Designing a minibinder against a Cellulomonas YbaB/EbfC protein

Our target is a YbaB/EbfC DNA-binding family protein from Cellulomonas.

Target sequence: MRTDVWLADLQEQARRRLEDAAELQSRVAQVRATASDRSGTVTVTVDATGHLLDVQYASVGDLTPERLRTATLEAVAAARAAGDAQLVRATEGLVGAESLQDMVRGRVPEETRTALESELARYRDDAGRDAVR

Starting binder: SALILDVMLMVEIIIENLIAIRKFVDATKDDDDFEEVKKAARKMAEQFKEMFEDIVEKYGDLISDDLQEKVKELIELLQAFIDSYS

This is the structural model for those sequences.
């Protein structure tokens, strides 16, 4: 039956898309990036969203508070940059880098918002307007 | 943050599914089983709408403002889809 074949094909397409989404989520969840400041004083580990998972200090006995502050900020920035790079590499082939950056920032990707706007426009135009006259 | 990513991916997947469903319904309008195809399409859209309504109710404060706005727009799209096949 044609309906049975269509339903099976749509379910298979949805299954493949859900597997891709699950793989993306798994790769995002596994991101762990570690980096240090230039002197190696502070070492920071972050997850895919930049949350601090660990901070380790080497020797801090001779550091001023200002130098320790600077080393910490540098290590955090370096770890976050490494995490961003790891995230892009881990998700390459599943989602575009621009879409990924939007998602990490909590923004709906432009491709998704454009598709949604286009589909909404179809039903608004059908509901009472002839778009071409 | 894992919740935000999950919901974003679900939004993308559901929009893709709605487009595919619409194209299939349009292609089958002269088929003997067209009414069965429309009923299946409507039922799928109703299930998707209920899912996203639950997400907004349960998790609306936990997702970004931009994502919440797009989920509400998707619910509007789903309702329009349902109405078109009633």
């Amino acid at each position: 039956m044609r309906t049975d074949v269509w339903l099976a094909d749509l379910q298979e397409q949805a299954r493949r898309r859900l597997e891709d989404a699950a793989e993306l989520q798994s790769r995002v969840a596994q991101v762990r990036a570690t980096a240090s400041d230039r002197s190696g004083t502070v070492t920071v580990t972050v997850d895919a969203t930049g949350h601090l998972l660990d901070v380790q200090y080497a020797s801090v006995g001779d550091l001023t508070p200002e130098r320790l502050r600077t080393a910490t900020l540098e290590a955090v920035a370096a770890a976050r940059a490494a995490g961003d790079a790891q995230l892009v590499r881990a998700t390459e082939g599943l989602v575009g880098a621009e879409s990924l950056q939007d998602m990490v920032r909590g923004r709906v990707p432009e491709e998704t918002r454009t598709a949604l706007e286009s589909e909404l426009a179809r039903y608004r135009d059908d509901a009472g307007r002839d778009a071409v006259r | 943050s894992a919740l935000i990513l999950d919901v974003m991916l679900m939004v993308e997947i559901i929009i893709e599914n709605l487009i595919a469903i619409r194209k299939f319904v349009d292609a089958t309008k002269d088929d003997d089983d067209f009414e069965e195809v429309k009923k299946a399409a409507r039922k799928m859209a109703e299930q998707f709408k209920e899912m996203f309504e639950d997400i907004v109710e349960k998790y609306g404060d936990l997702i970004s403002d931009d994502l919440q706005e797009k989920v509400k727009e998707l619910i509007e799209l789903l309702q329009a889809f349902i109405d078109s096949y009633s």

Every structure and binding outcome here is computed, not measured.

1. Our first mutant, V37T + E76G, is predicted to impair binding, so the start remains the running best. Binder Val37 rests on target Thr3, while binder Glu76 touches target Leu120 and pairs with Arg124. Glycine can do neither and tends to loosen helices, but the mutant has no reliable placement, and either swap could be responsible.

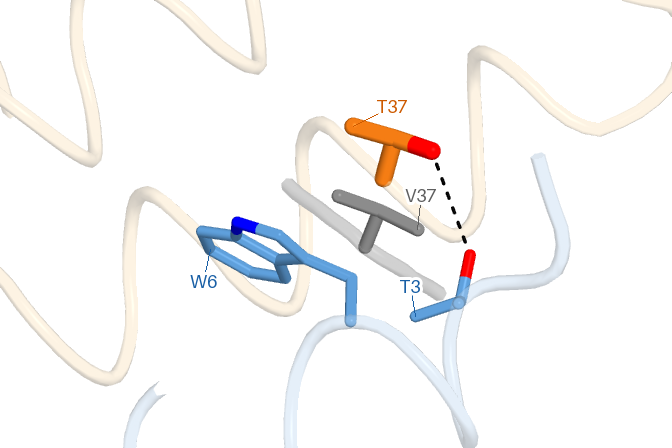
V37T near target Thr3 and Trp6, with the old side chain gray, the new one orange and target residues blue. The close-ups each come from a single predicted structure, whose polar contacts are dashed; the text goes by what most predictions agree on, which may be fewer bonds.

2. L5T is computed to be unfavorable. Binder Leu5 lies against target Gln25, Val28 and Met103, and with threonine the model cannot settle on a binding position. A shorter, more polar side chain probably suits this largely greasy patch poorly.

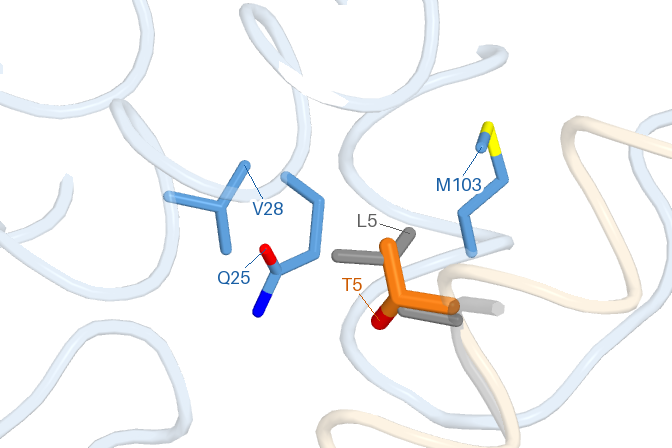
L5T with target Gln25, Val28 and Met103.

3. M8Q is less likely to bind, by the model. Binder Met8 nestles against target Met103, Gly106 and Arg107. Glutamine has similar reach, but its amide may be costly to bury; the mutant's placement is too uncertain to tell.

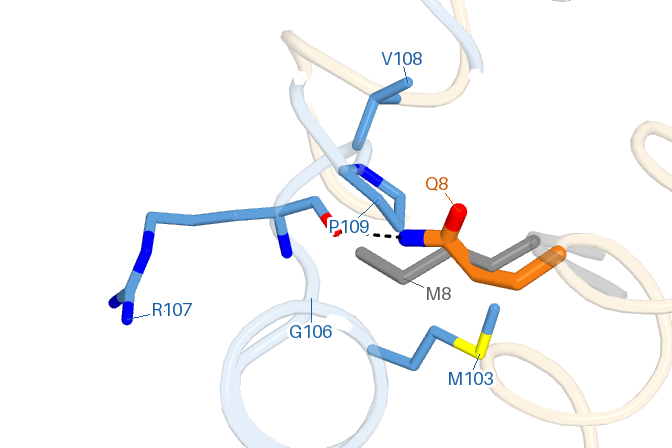
M8Q beside target Met103 and Gly106 through Pro109.

4. D6P is predicted to improve binding and becomes the running best. Binder Asp6 hydrogen-bonds to target Gln25; proline gives up that bond but stays in contact. Elsewhere, binder Met51 reaches target Leu18. Proline is often tolerated near a helix's beginning, though the contacts don't clearly explain the gain.

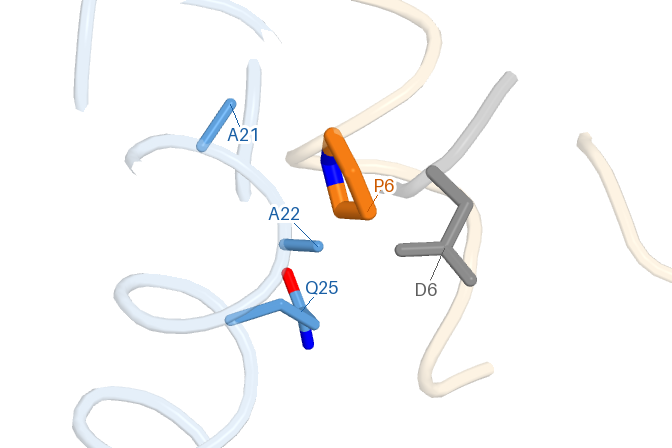
D6P with target Ala21, Ala22 and Gln25.

5. L5D + R22F is predicted to destabilize the complex severely, and no dependable arrangement emerges. One swap puts a charge where binder Leu5 meets target Leu24, Val28 and Met103. The other removes binder Arg22's salt bridge to target Glu119. Either could hurt.

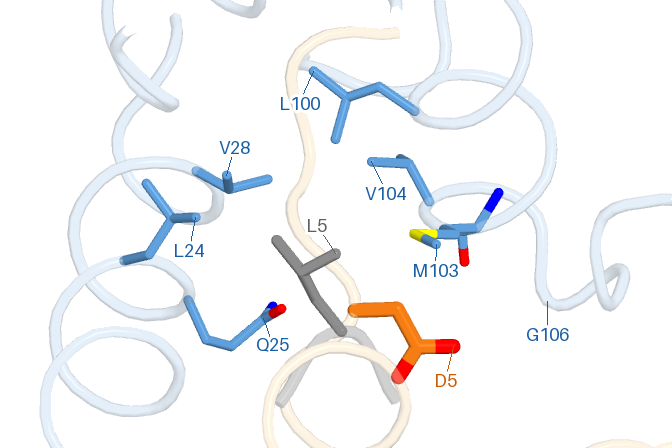
L5D, laid onto the earlier design's pose, among target residues including Leu24, Val28 and Met103.

6. For L5W + L74I, the model makes binding far less likely. Binder Leu5 sits in that same patch, and binder Leu74 touches target Leu116. Both replacements are hydrophobic, so tryptophan's bulk or isoleucine's branching may be at fault, but we have no trustworthy pose to check.

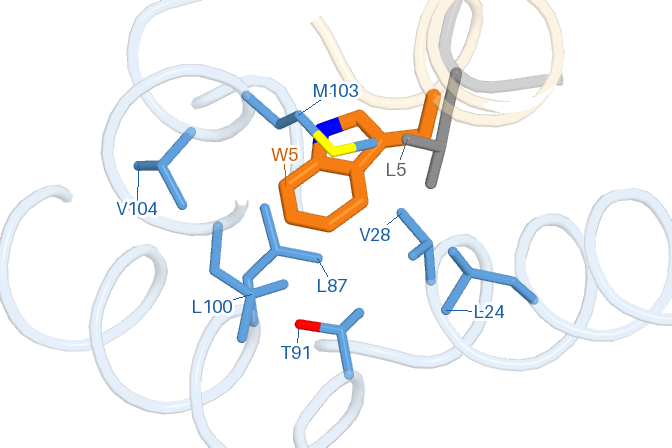
L5W amid target residues including Leu24, Leu87, Leu100 and Met103.

7. F24H is computed to be favorable, and we carry it forward. Binder Phe24 touches target Thr3, Trp6 and Leu7; histidine keeps Trp6 and Leu7. A smaller, more polar ring may suit this edge of the interface, although no new contact accounts for the result.

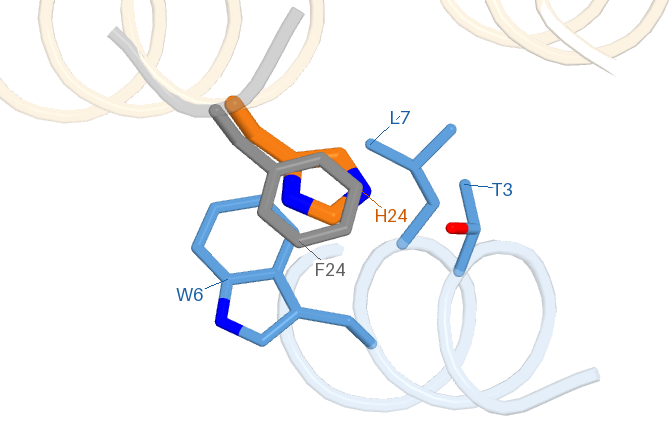
F24H with target Thr3, Trp6 and Leu7.

8. I13W is predicted to impair binding. Binder Ile13 leans on target Arg17 and Leu18, whereas tryptophan trades Leu18 for Gln13 and Ala14. The salt bridge from binder Glu16 to target Arg17 disappears, suggesting that the large ring disturbs its neighbors.

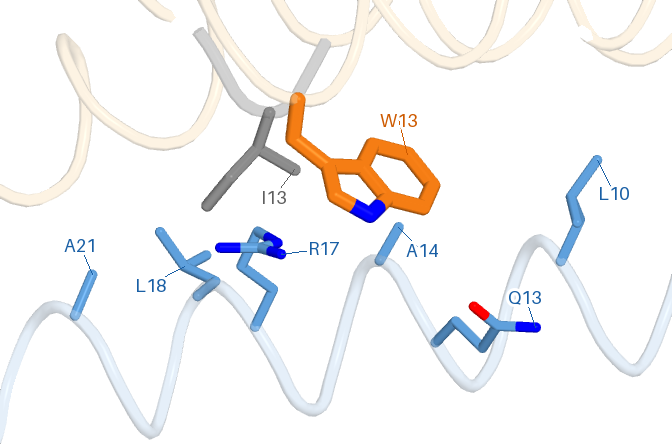
I13W near target Gln13, Ala14, Arg17 and Leu18.

9. L3S + R22M leaves predicted binding about the same, so the running best stands. As the binder shifts, its residue 3 moves from target Gln25 to Val28. Binder Met22 touches target Tyr123, where arginine paired with Glu119 but also sat near positive Arg122. Losing an attraction and a repulsion together may roughly cancel.

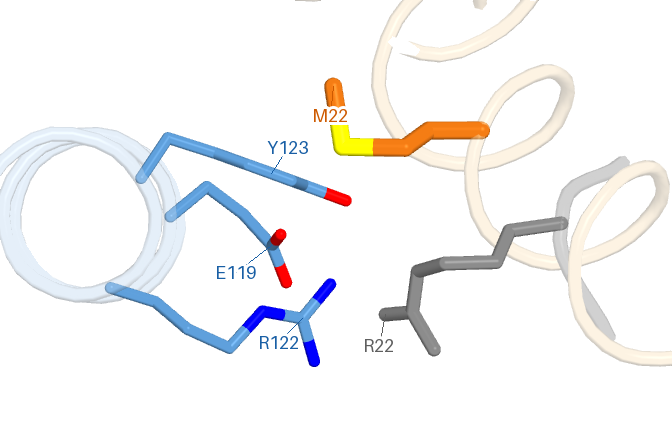
R22M with target Glu119, Arg122 and Tyr123.

10. I13Q + E73K is computed to be unfavorable. Binder Gln13 keeps target Arg17 but lets go of Leu18, and binder Lys73 touches target Leu116 and Leu120 as glutamate did. Binder Glu16 and Asp66 lose salt bridges to target Arg17 and Arg113, respectively, which may explain the decline.

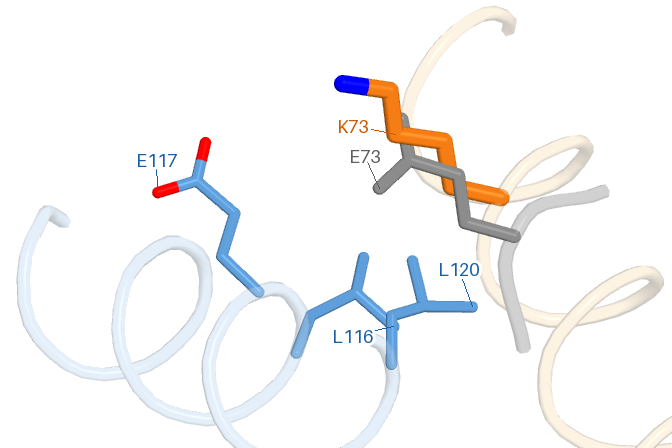
E73K with target Leu116, Glu117 and Leu120.

11. E12K + F81K is predicted to stabilize the complex, giving a new running best. Binder Glu12 only grazes target Met103 and Thr112; lysine lies along Pro109 and Thr112, despite nearby positive Arg17. Binder Lys81 meets target Tyr123 more fully than phenylalanine did. Lysine's long hydrocarbon stem may help at both sites, but the pose also shifts, bringing binder Ile4 onto target Val104, so neither swap gets sole credit.

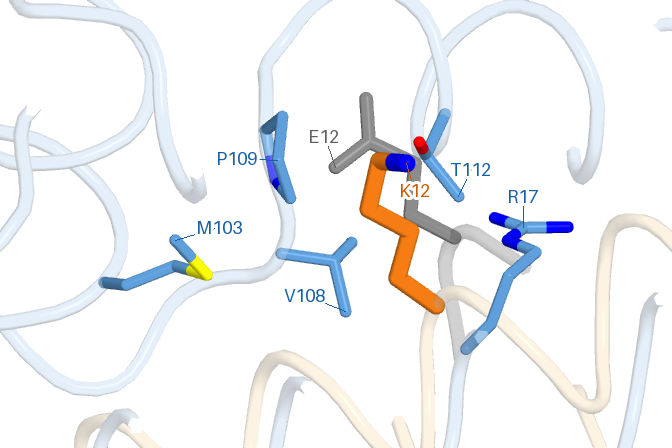
E12K near target Arg17, Met103, Pro109 and Thr112.

12. With M51L, the model finds binding less likely. Binder Met51 reaches target Leu18, which the shorter leucine only brushes. Binder Ile21 and Phe48 also lose target Trp6 and Leu10, respectively, so methionine's reach may help seat this side of the binder.

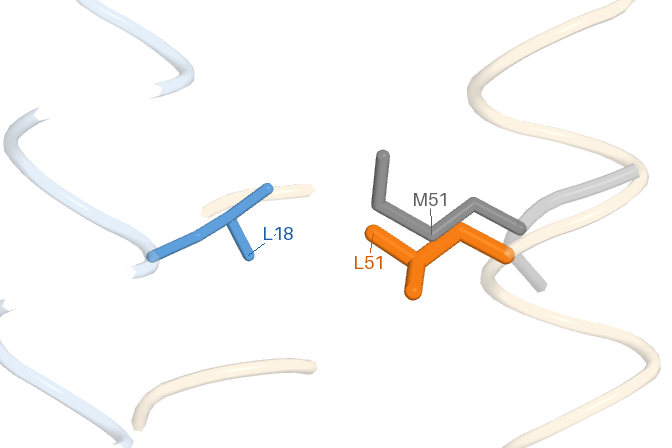
M51L beside target Leu18.

13. I4D + M51L is predicted to impair binding greatly. Binder Ile4 lies against target Val104 and Gly106, while aspartate scarcely meets Gly106, and binder Leu51 again only skims target Leu18. The binder shifts. This loss exceeds that of M51L alone, suggesting that aspartate adds its own cost.

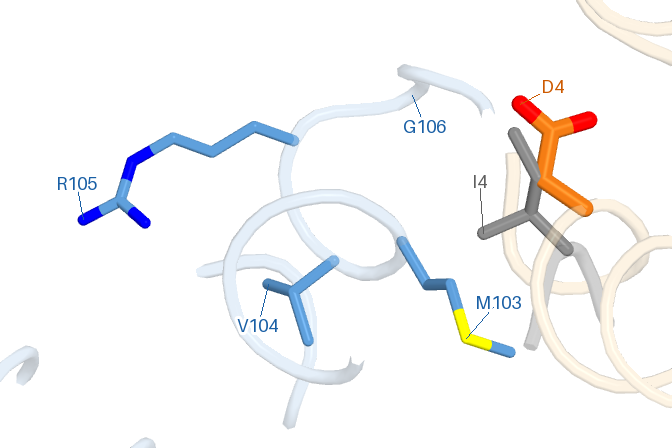
I4D with target Met103 through Gly106.

14. I4D + E73K is computed to be strongly unfavorable. Binder Asp4 makes no lasting contact, and neighboring Leu5 loses target Leu100. Binder Glu73 pairs with target Arg124 in the running best; lysine keeps target Leu120 but cannot form that bridge.

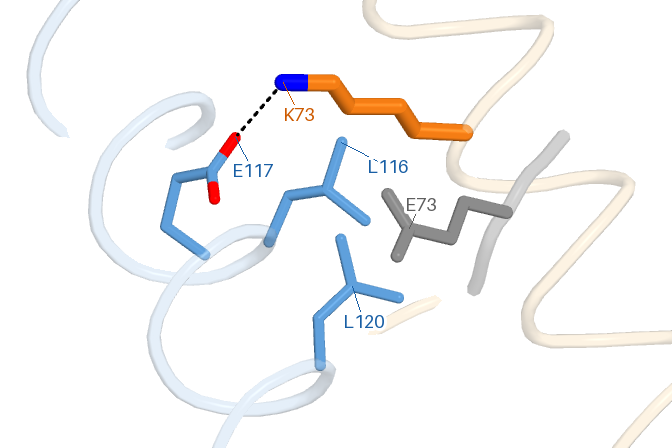
E73K with target Leu116, Glu117 and Leu120, the old binder laid onto the new pose.

15. I13N + N17L is more likely to bind, by the model, and becomes the running best. Binder Asn13 hydrogen-bonds to target Arg17, where isoleucine offered only nonpolar contact with Arg17 and Leu18. Binder Leu17 exchanges asparagine's hydrogen bond to target Gln13 for contact with Ala14 and Arg17. Together they seem to suit both arginine's polar tip and its greasy stem.

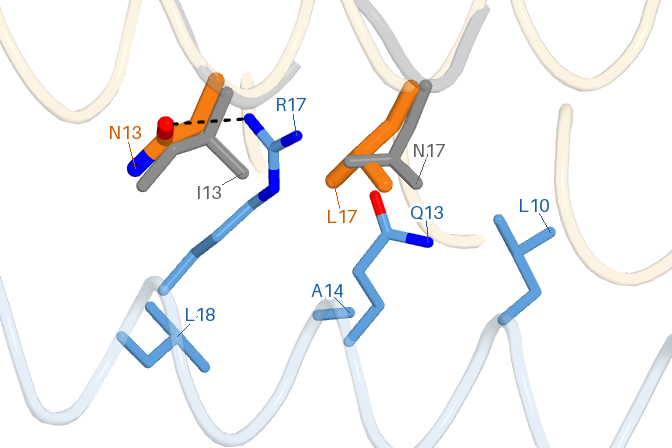
I13N + N17L near target Gln13, Ala14, Arg17 and Leu18.

16. I55L + E73K is computed to be roughly neutral and is not kept. Binder residue 55 has no persistent target contact in either form. Binder Lys73 keeps target Leu120 and forfeits the bridge to Arg124, so that bridge appears dispensable here.

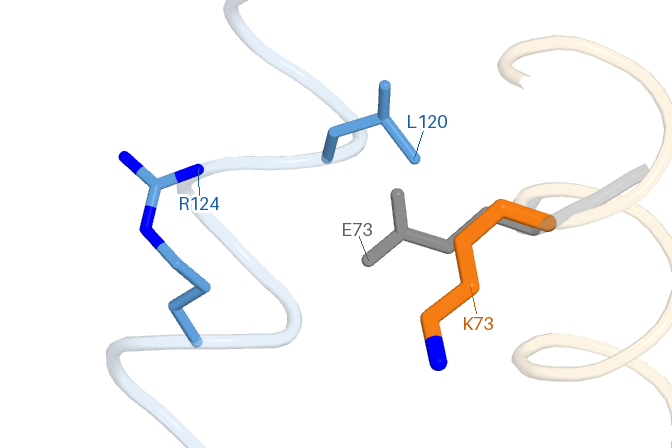
E73K with target Leu120 and Arg124.

17. I4D alone is predicted to destabilize the complex. Aspartate abandons isoleucine's contacts with target Val104 and Gly106, the pose shifts, and binder Leu5 loses target Leu87, Leu100 and Val104. We can infer that binder Ile4 helps hold its neighbor in place.

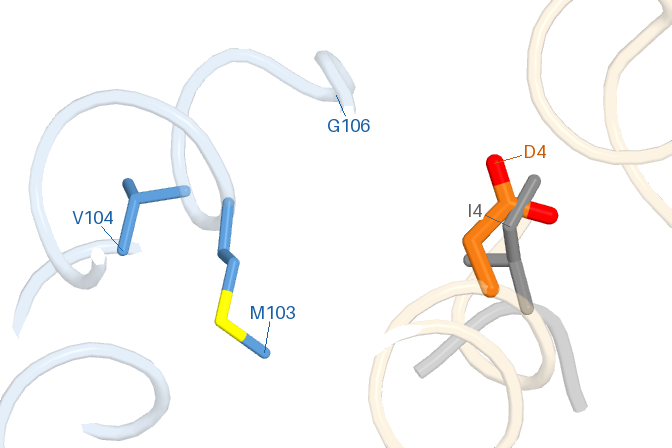
I4D with target Met103, Val104 and Gly106.

18. L5S is predicted to impair binding sharply. Binder Leu5 now fills a pocket of target Leu24, Val28, Leu87, Leu100, Met103 and Val104; serine retains only Met103. Binder Met8 also loses target Met103, Gly106 and Arg107. Serine is probably too small and polar to anchor this end.

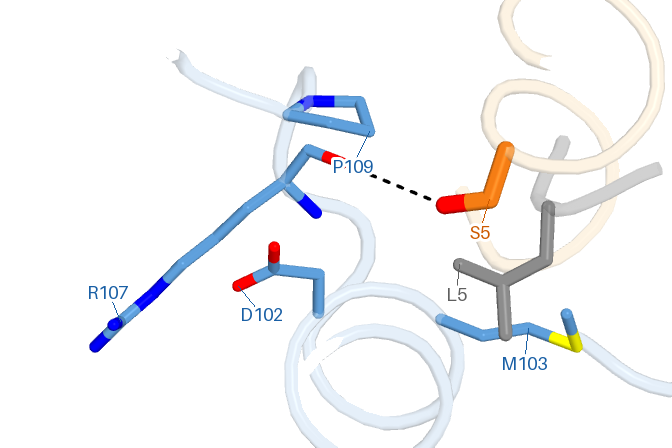
L5S with target Asp102, Met103, Arg107 and Pro109, the old binder laid onto the new pose.

19. M10V is predicted to improve binding, and we keep it. Binder Met10 touches target Ala21, while valine touches Leu18. Binder Ser1 gains a backbone hydrogen bond to target Val104, and binder Ala2 and Leu3 meet target Ala48 and Thr49. The compact side chain may let the helix settle more snugly, though some other contacts are lost.

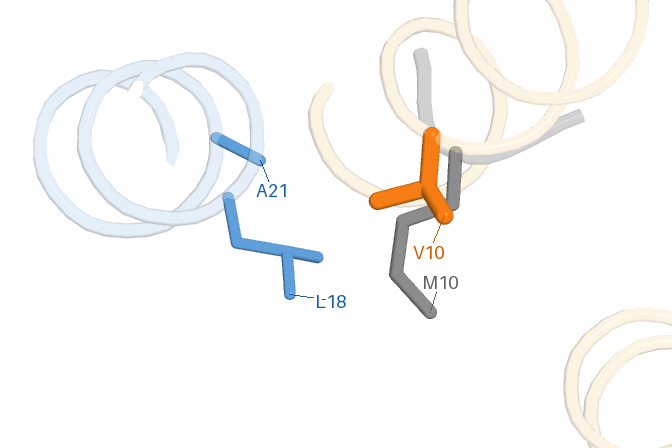
M10V with target Leu18 and Ala21.

That mutant is our overall best, carrying D6P + M10V + E12K + I13N + N17L + F24H + F81K. It has a confidently modelled interface and is predicted to bind far better than the start.

Final binder: SALILPVMLVVKNIIELLIAIRKHVDATKDDDDFEEVKKAARKMAEQFKEMFEDIVEKYGDLISDDLQEKVKELIELLQAKIDSYS

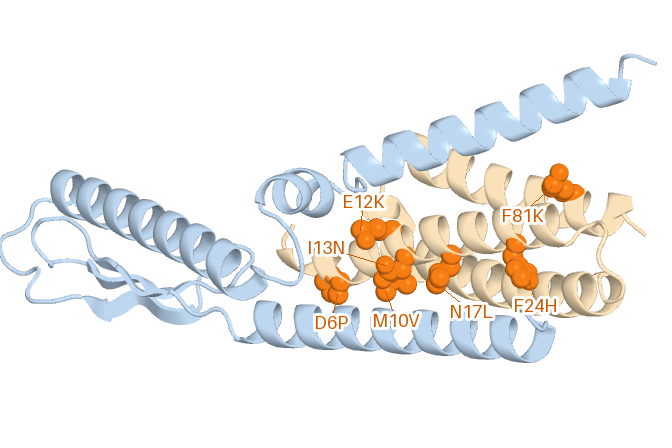
The whole final complex, with the target pale blue, the binder pale orange and side chains that differ from the start as orange spheres.

So what does this target want? The predictions favor a hydrophobic anchor early in the binder's first helix: Leu5 against target Leu87, Leu100, Met103 and Val104, flanked by binder Ile4 and Met8. They also favor proline at binder position 6, valine at 10, methionine at 51 and histidine at 24, beside target Trp6.

Around target Arg17, they favor binder Asn13 and Leu17 together, with Glu16's salt bridge intact. Binder Lys12 and Lys81 are likewise favored as a pair. In the final model, Lys81 pairs with target Asp126, and binder Leu74 and Leu77 lie against target Tyr123, while the salt bridges of binder Arg22 and Glu73 look negotiable.

On the binder, the predictions argue against aspartate at 4, glutamine at 8, tryptophan at 13 and leucine at 51. Above all, they favor leaving Leu5 alone, since every mutant replacing it is computed to be unfavorable.